Side-chain changes in a nanobody against a hydrogenase maturation protease

The target is a hydrogenase maturation protease from the Parcubacteria group, possibly a single domain of it. The site is a helical surface with exposed aromatic residues, next to an acidic loop. No binding measurements were made, and all structures and effects described here are computed predictions.

Target sequence: MKIFIFGNPDIEEDSLPVKLMPQLKKQVPNFDFVHLDPNEEWGEIPEHFVMIDTVQGIDGVMVFNDLEKIEQTPLVSLHDFDVVANLKWLKKLGTIKKITIIGVPTGGMDVNDIAESINNILINLRM

Starting nanobody, 113 residues: DVQLQASGGGSVQAGGSLRLSCVASQNLLDFFLLGWYRQVPGSQRERVALIADDETNYAGSVEGRFTISRDNAKNSIYLQMNNLKPEDSAVYYCRAKNLRIYWGQGTQVTVSS

Predicted complex (target, then binder):
Amino acid sequence: MKIFIFGNPDIEEDSLPVKLMPQLKKQVPNFDFVHLDPNEEWGEIPEHFVMIDTVQGIDGVMVFNDLEKIEQTPLVSLHDFDVVANLKWLKKLGTIKKITIIGVPTGGMDVNDIAESINNILINLRM
Amino acid sequence: DVQLQASGGGSVQAGGSLRLSCVASQNLLDFFLLGWYRQVPGSQRERVALIADDETNYAGSVEGRFTISRDNAKNSIYLQMNNLKPEDSAVYYCRAKNLRIYWGQGTQVTVSS
């Protein structure tokens, strides 16, 4: 099962999902973690798009099953305009039928606690 | 094949304005993400302004000074650049994206102090 990771390792507040990739690969080796750049062409996209990205306005790791839910939550937003635009378009085409967004806070949470939360979410998705 | 033609570059003094145009060879509605990028020699292309449907996004360095817009009837996007600074000097490229990415040839903007 592919898990798509967004973030720029050169931008501190947007780097955490990318920096977590080595730890996640060790802890949940049955998942295929793929770093996507929203400004490049994307390859083959599954119907259930599971992603990890930085979300502004959250205090801990949260799961969103809909882009509309994030957009309707006051003071909560996805970090990258390009990510939102790509996902809306792929849903409109019918390429993506279900989205699971694992939102990581911009700061204030221990990295090991973030990784543990993500592991629990991913294990439950396979079940 | 998709062709993008960028134009409207030139030389201007600091504080001046320019309007860039980009004409697509096909319907703009075939693309979900349109924008302008710029490149200074020795650097990678950087995002300047994006438009998706009616939503826009700007680089912090140009916000409040530059405005992206589109005219679907003319298959064109525009970049209105006001209060230009020497650091805005670059080659400006329009870009259109669907499953693939298409670039214009670029137009030079030069801002002198």
């Amino acid at each position: 099962m592919k898990i798509f990771i967004f973030g720029n390792p050169d931008i501190e507040e947007d780097s955490l999902p990318v920096k977590l990739m080595p730890q996640l690969k060790k802890q949940v080796p049955n998942f295929d973690f793929v770093h996507l750049d929203p400004n490049e062409e994307w390859g083959e996209i599954p119907e259930h798009f599971v992603m990890i990205d930085t979300v502004q306005g959250i205090d801990g790791v949260m799961v969103f099953n809909d882009l509309e839910k994030i957009e309707q939550t006051p003071l909560v937003s996805l970090h990258d305009f390009d990510v939102v635009a790509n996902l809306k378009w792929l849903k409109k085409l019918g390429t993506i039928k279900k989205i699971t967004i694992i939102g990581v806070p911009t700061g204030g949470m221990d990295v090991n606690d973030i990784a543990e939360s993500i592991n629990n979410i991913l294990i439950n998705l396979r079940m | 094949d998709v062709q993008l033609q960028a134009s409207g570059g030139g030389s201007v003094q600091a504080g001046g304005s320019l309007r860039l145009s980009c004409v697509a060879s096909q319907n703009l509605l075939d693309f979900f993400l349109l924008g302008w990028y710029r490149q200074v020699p020795g650097s990678q292309r950087e995002r300047v302004a994006l438009i998706a449907d009616d939503e826009t996004n700007y680089a912090g360095s140009v916000e409040g000074r530059f405005t992206i817009s589109r005219d679907n009837a003319k298959n064109s996007i525009y970049l209105q650049m006001n209060n230009l600074k020497p650091e805005d000097s670059a080659v400006y490229y329009c870009r259109a994206k669907n499953l693939r990415i298409y670039w214009g040839q670029g137009t030079q903007v030069t801002v002198s102090s």

Numbering is sequential along each chain and follows no antibody scheme. At the start, the binder's CDR2 lies against target F81, CDR1 rests on target A85, N86 and W89, and CDR3 reaches both W89 and the loop around E40 and E41. Every change is made in the binder, and each step is compared with the baseline, the best design up to that point.

The first step, A52->M in CDR2, is predicted to make a much looser binder. A52 sits against target F81, whereas the variant has no dependable pose. The methyl group may occupy a space too tight for methionine. The baseline stays.

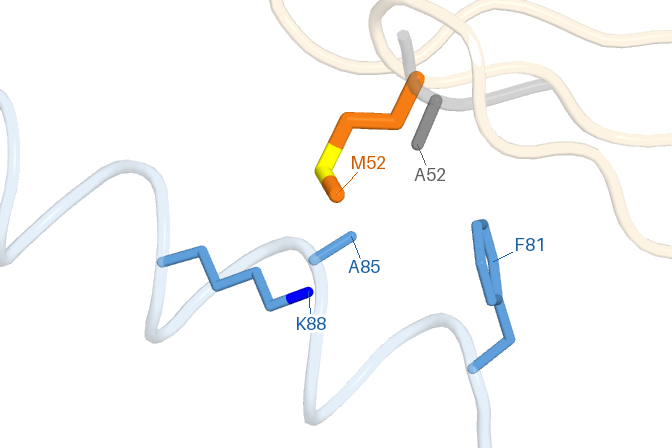
A52->M near target F81, A85 and K88, with the old side chain gray, the new one orange and target residues blue. Each close-up shows one of several predicted models, with close polar atoms joined by dashes; only those that persist from model to model count as bonds in the text.

With L33->F in CDR1 and L99->T, R100->K and I101->K in CDR3, predicted affinity falls far below the baseline. The model cannot place this variant reliably. In the baseline, L99 meets target W89, R100 meets E41, and I101 lies on E40 and E41. Lost hydrophobic packing or added bulk at position 33 could be responsible, and none of the changes is kept.

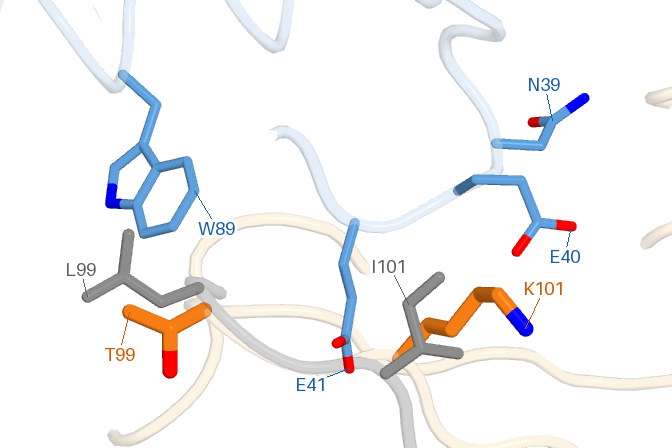
I101->K and L99->T with target N39, E40, E41 and W89.

The variant carrying F32->Y, R95->K and K97->L is expected to associate far less readily, and is dropped. Its placement is uncertain. F32 covers target A85, N86 and W89, while R95 and K97 in CDR3 hydrogen bond to the target loop backbone, K97 also reaching N86. Leucine cannot make those side-chain bonds, which is one possible cause.

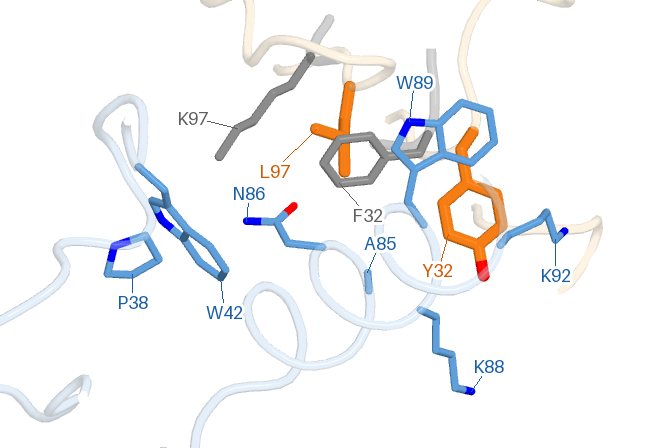
F32->Y and K97->L with target P38, N86, W89 and nearby residues.

Combining L50->W, E55->D and R95->T severely impairs modelled binding, so the baseline holds. No clear pose emerges. L50 and E55 both contact target F81 from CDR2, and E55 forms a salt bridge with K88. Tryptophan may crowd F81, and the shorter aspartate and threonine may fall short of target K88 and N39.

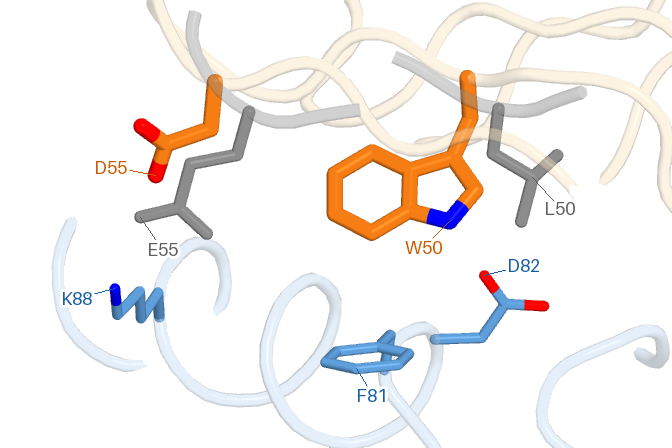
L50->W and E55->D with target F81, D82 and K88.

F32->L, L50->V and T56->I together are expected to loosen binding greatly and are discarded. The first two reduce side chains lying on target W89 and F81, while T56 only brushes F81. All three new residues are hydrophobic, but without a settled pose the cause cannot be located.

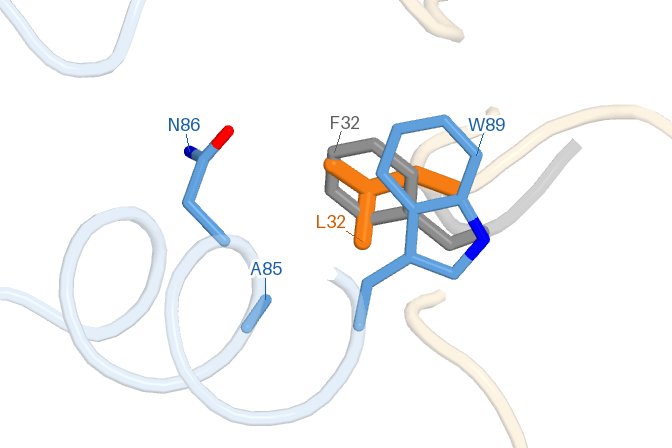
F32->L with target A85, N86 and W89.

With F31->Y, F32->G and E55->R, predicted affinity improves, and all three enter the baseline. Y31 and G32 only graze target W89. R55 stays on F81 but replaces the salt bridge to K88 with a like-charge pairing. Elsewhere, binder A52 gains contact with target A85, and binder L99 moves from W89 to L90 and forms a backbone hydrogen bond with W42. Removing the ring at position 32 may let the loops settle differently, although no single change can be credited.

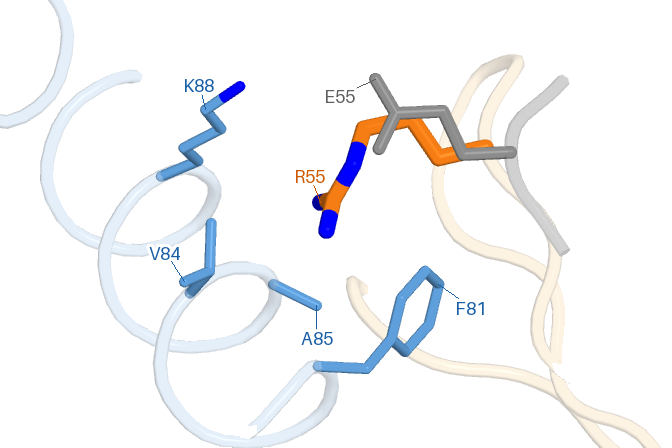
E55->R with target F81, V84, A85 and K88.

The variant with Y31->R, L50->R and L99->P is predicted to associate less readily and is not retained. R31 still grazes target W89, and R50 adds a salt bridge to D82. P99 contacts W89 but has no amide hydrogen, and the backbone bond to W42 disappears, as does packing by binder A52 and R100. These losses may outweigh the new salt bridge and the hydrogen bonds gained by binder R95 and K97.

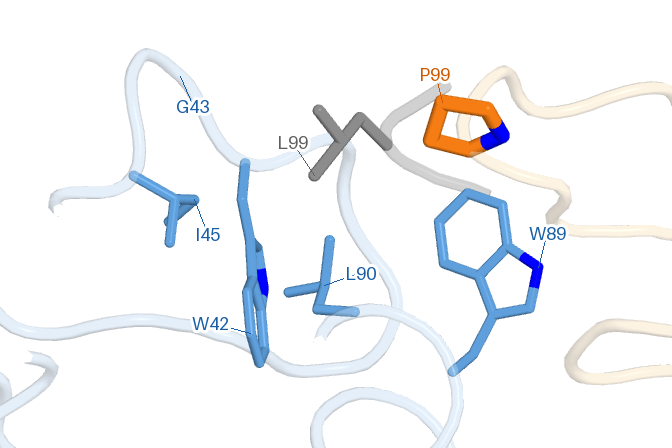
L99->P with target W42, W89 and L90.

G32->A alone is predicted to improve binding and becomes the baseline. Where glycine scarcely reaches target W89, alanine packs on both N86 and W89. The backbone of binder L29 gains a hydrogen bond to W89, binder R55 reaches V84, and binder R95 bonds to the N39 backbone, though L99 leaves target L90. The methyl group plausibly fills a small gap and steadies CDR1.

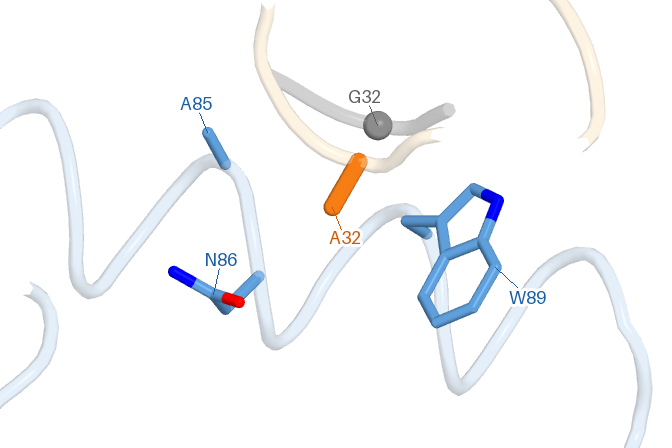
G32->A with target A85, N86 and W89.

Y31->H, A32->N, L33->I and R100->F are computed to give a far looser binder, leaving the baseline unchanged. The variant finds no reliable position. In the baseline, L33 lies on target F81, D82 and A85, and R100 has a salt bridge to E41. Phenylalanine cannot supply that charge, and the three CDR1 changes may also disturb the fit on the helix.

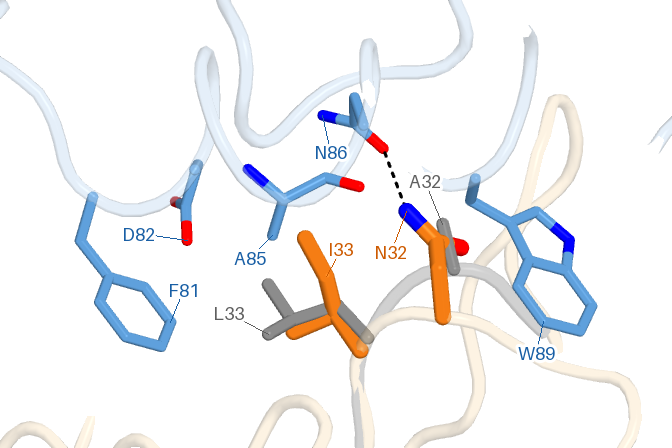
L33->I and A32->N with target F81, D82, A85, N86 and W89.

After L33->G, K97->E and L99->V, expected affinity is sharply diminished, and the set is rejected. The pose is again unresolved. Glycine removes the side chain that meets target F81, and glutamate replaces a lysine that bonds to N86, bringing negative charge toward an acidic loop. Either could contribute, as could valine at the position whose backbone pairs with target W42.

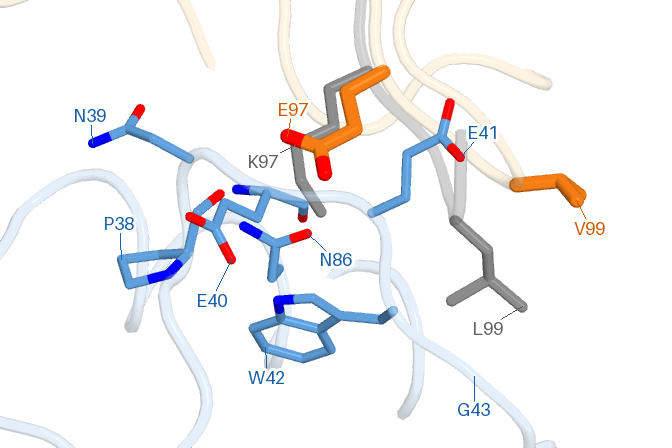
L99->V and K97->E, overlaid on the baseline pose, with target P38 to G43 and N86.

The Y31->L variant is predicted to associate less readily, so tyrosine stays. Both residues make only glancing contact with target W89. However, binder L29 loses its hydrogen bond to W89 and binder A32 loses contact with N86, suggesting that position 31 acts indirectly through the shape of CDR1.

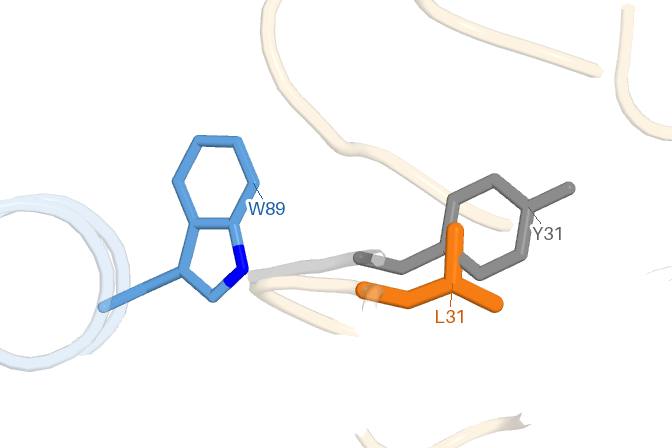
Y31->L beside target W89.

L99->W makes little difference to predicted binding, and the baseline stands. The indole spreads over target I45, W89, L90, L93 and T95, a largely hydrophobic patch suited to a broad ring. The backbone bond to target W42 is lost, along with contacts from binder L29, A32 and K97, so gains and losses may cancel.

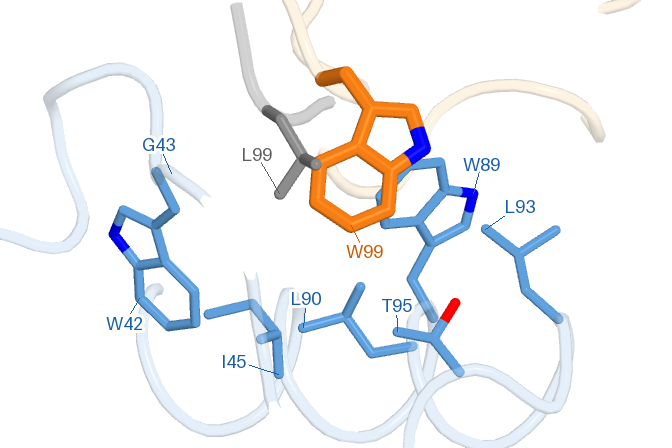
L99->W with target W42, I45, W89, L90, L93 and T95.

L50->E is expected to leave the binder neither tighter nor looser and does not displace the baseline. Glutamate preserves contact with target F81, presumably through its methylene groups, while placing a like charge near D82. Binder K97 loses contact with target P38. Position 50 thus appears to tolerate an acid.

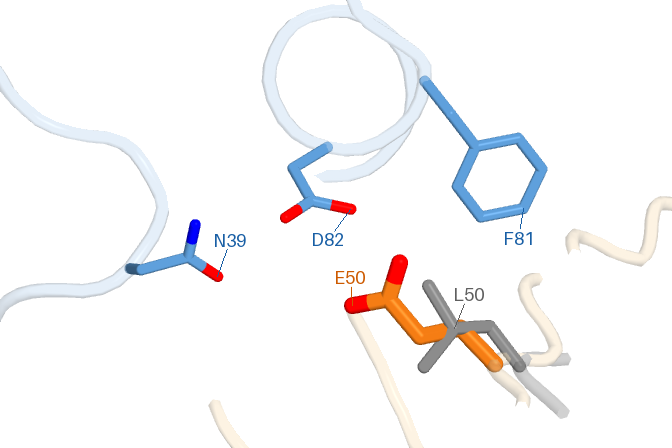
L50->E with target N39, F81 and D82.

With Y31->M, D53->Y and R95->H, predicted affinity drops steeply, and the changes are set aside. In CDR2, D53 has a salt bridge to target K92, which tyrosine only skims. H95 loses the hydrogen bond to the target N39 backbone. M31 still grazes W89, but the bond from binder L29 disappears, as it does with leucine at 31. The loss of several polar links may explain the drop.

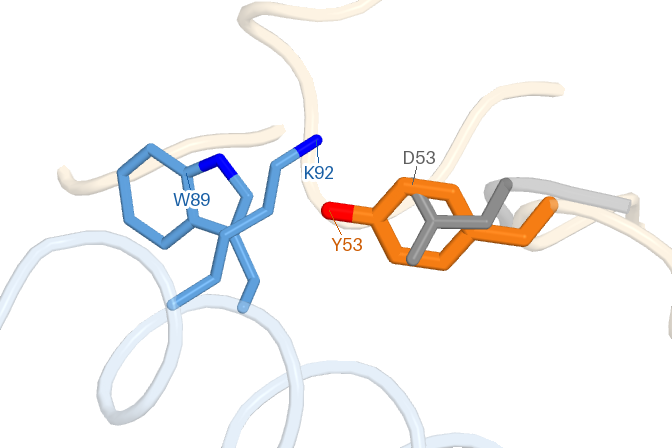
D53->Y with target W89 and K92.

The variant combining A32->H, L50->E, N57->Y and L99->W is expected to associate more readily and becomes the baseline. H32 packs on target A85 and W89 and hydrogen bonds to N86. E50 and Y57 contact F81, W99 covers W89, L90 and L93, and framework R47 of the binder gains a salt bridge to target D80. Binder L29, A52 and D53 each lose an interaction. Since E50 and W99 are each neutral alone, the gain may come from H32, Y57 or the combination.

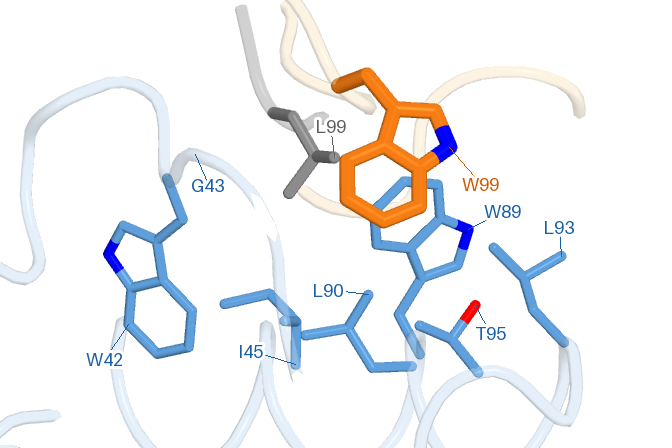
L99->W with target I45, W89, L90, L93 and neighbouring residues.

H32->Y, T56->F, R95->N and I101->H are predicted to impair binding strongly and are not adopted. Y32 keeps the bond to target N86, and F56 hardly reaches F81. N95 loses the bond to the N39 backbone, but H101 makes one, and binder K97 gains a salt bridge to D82. The contacts do not explain so large a decline, though R95 is again replaced.

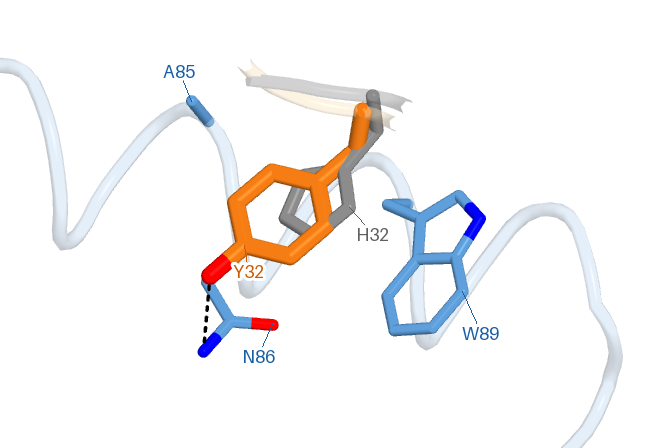
H32->Y with target A85, N86 and W89.

H32->L, R55->K and I101->R are computed to produce a much looser binder, and the baseline remains. No trustworthy pose is found. Leucine cannot bond to target N86, lysine may cover F81 and V84 less well, and arginine, though opposite in charge to E40 and E41, may not reproduce the packing of isoleucine against them.

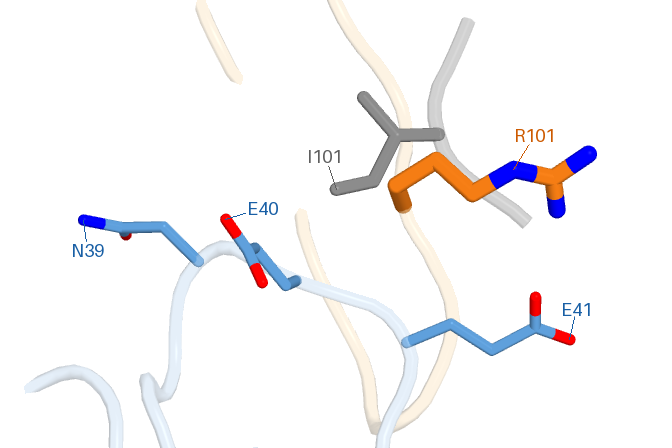
I101->R with target N39, E40 and E41.

With H32->Q, I51->V, N98->G and I101->T, predicted affinity is greatly reduced, so none is carried forward. The model gives no firm placement. H32 and N98 both rest on target W89, so the set removes a ring and a whole side chain there. It also shrinks I101 on the acidic loop and I51 at the edge of target F81.

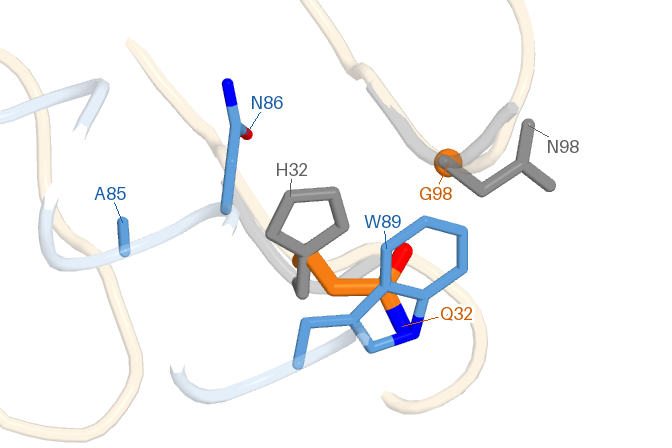
H32->Q and N98->G, overlaid on the baseline pose, with target A85, N86 and W89.

The L33->V variant is predicted to associate far less readily and is dropped. L33 packs on target F81 and D82, whereas valine yields no convincing pose. The shorter, beta-branched side chain may fail to reach them or may distort CDR1. Variants with phenylalanine, isoleucine or glycine here also fare badly, although they carry other changes.

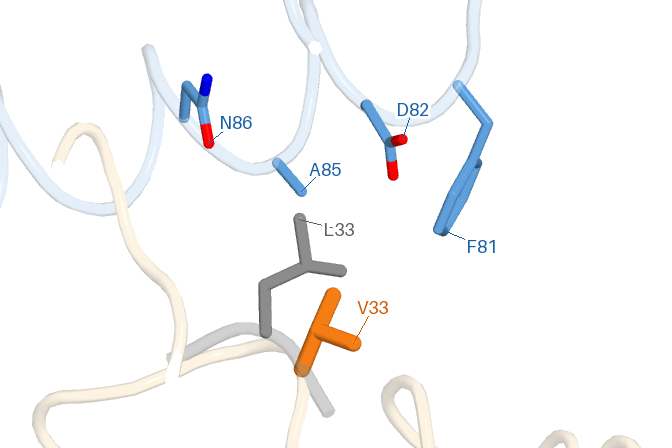
L33->V with target F81, D82, A85 and N86.

The best design overall differs from the start by F31->Y, F32->H, L50->E, E55->R, N57->Y and L99->W. It is predicted to bind far better than the starting nanobody, with moderate confidence in the modelled interface.

Final sequence: DVQLQASGGGSVQAGGSLRLSCVASQNLLDYHLLGWYRQVPGSQRERVAEIADDRTYYAGSVEGRFTISRDNAKNSIYLQMNNLKPEDSAVYYCRAKNWRIYWGQGTQVTVSS

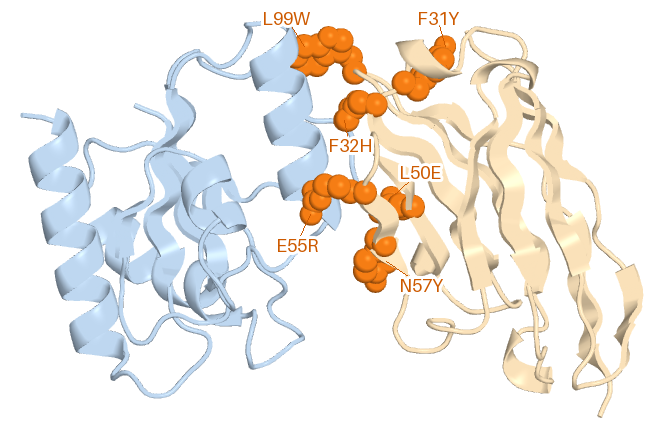
The final complex, with the target pale blue, the binder pale orange and side chains that differ from the start as orange spheres.

The predictions favor a binder that covers target F81 and W89 while holding the acidic loop. Around F81, they favor leucine at binder position 33 and a small residue at 52, with R55 and Y57 alongside and either leucine or glutamate at 50. Near W89, alanine at 32 outperforms glycine, and the best design has histidine, which both packs and bonds to target N86. Tyrosine at 31 is preferred to leucine, and tryptophan at 99 reaches target L90 and L93 but brings no gain alone.

On the acidic side, the favored design uses binder R47 against target D80 and D82, R95 against the N39 backbone, R100 against E41, and I101 against E40 and E41. Every variant replacing R95, R100 or I101 does much worse, though always with other changes present. The clearest changes to avoid are methionine at 52 and valine at 33. Charge pairing alone is a poor guide, since the best design accepts like charges near target D82 and K88.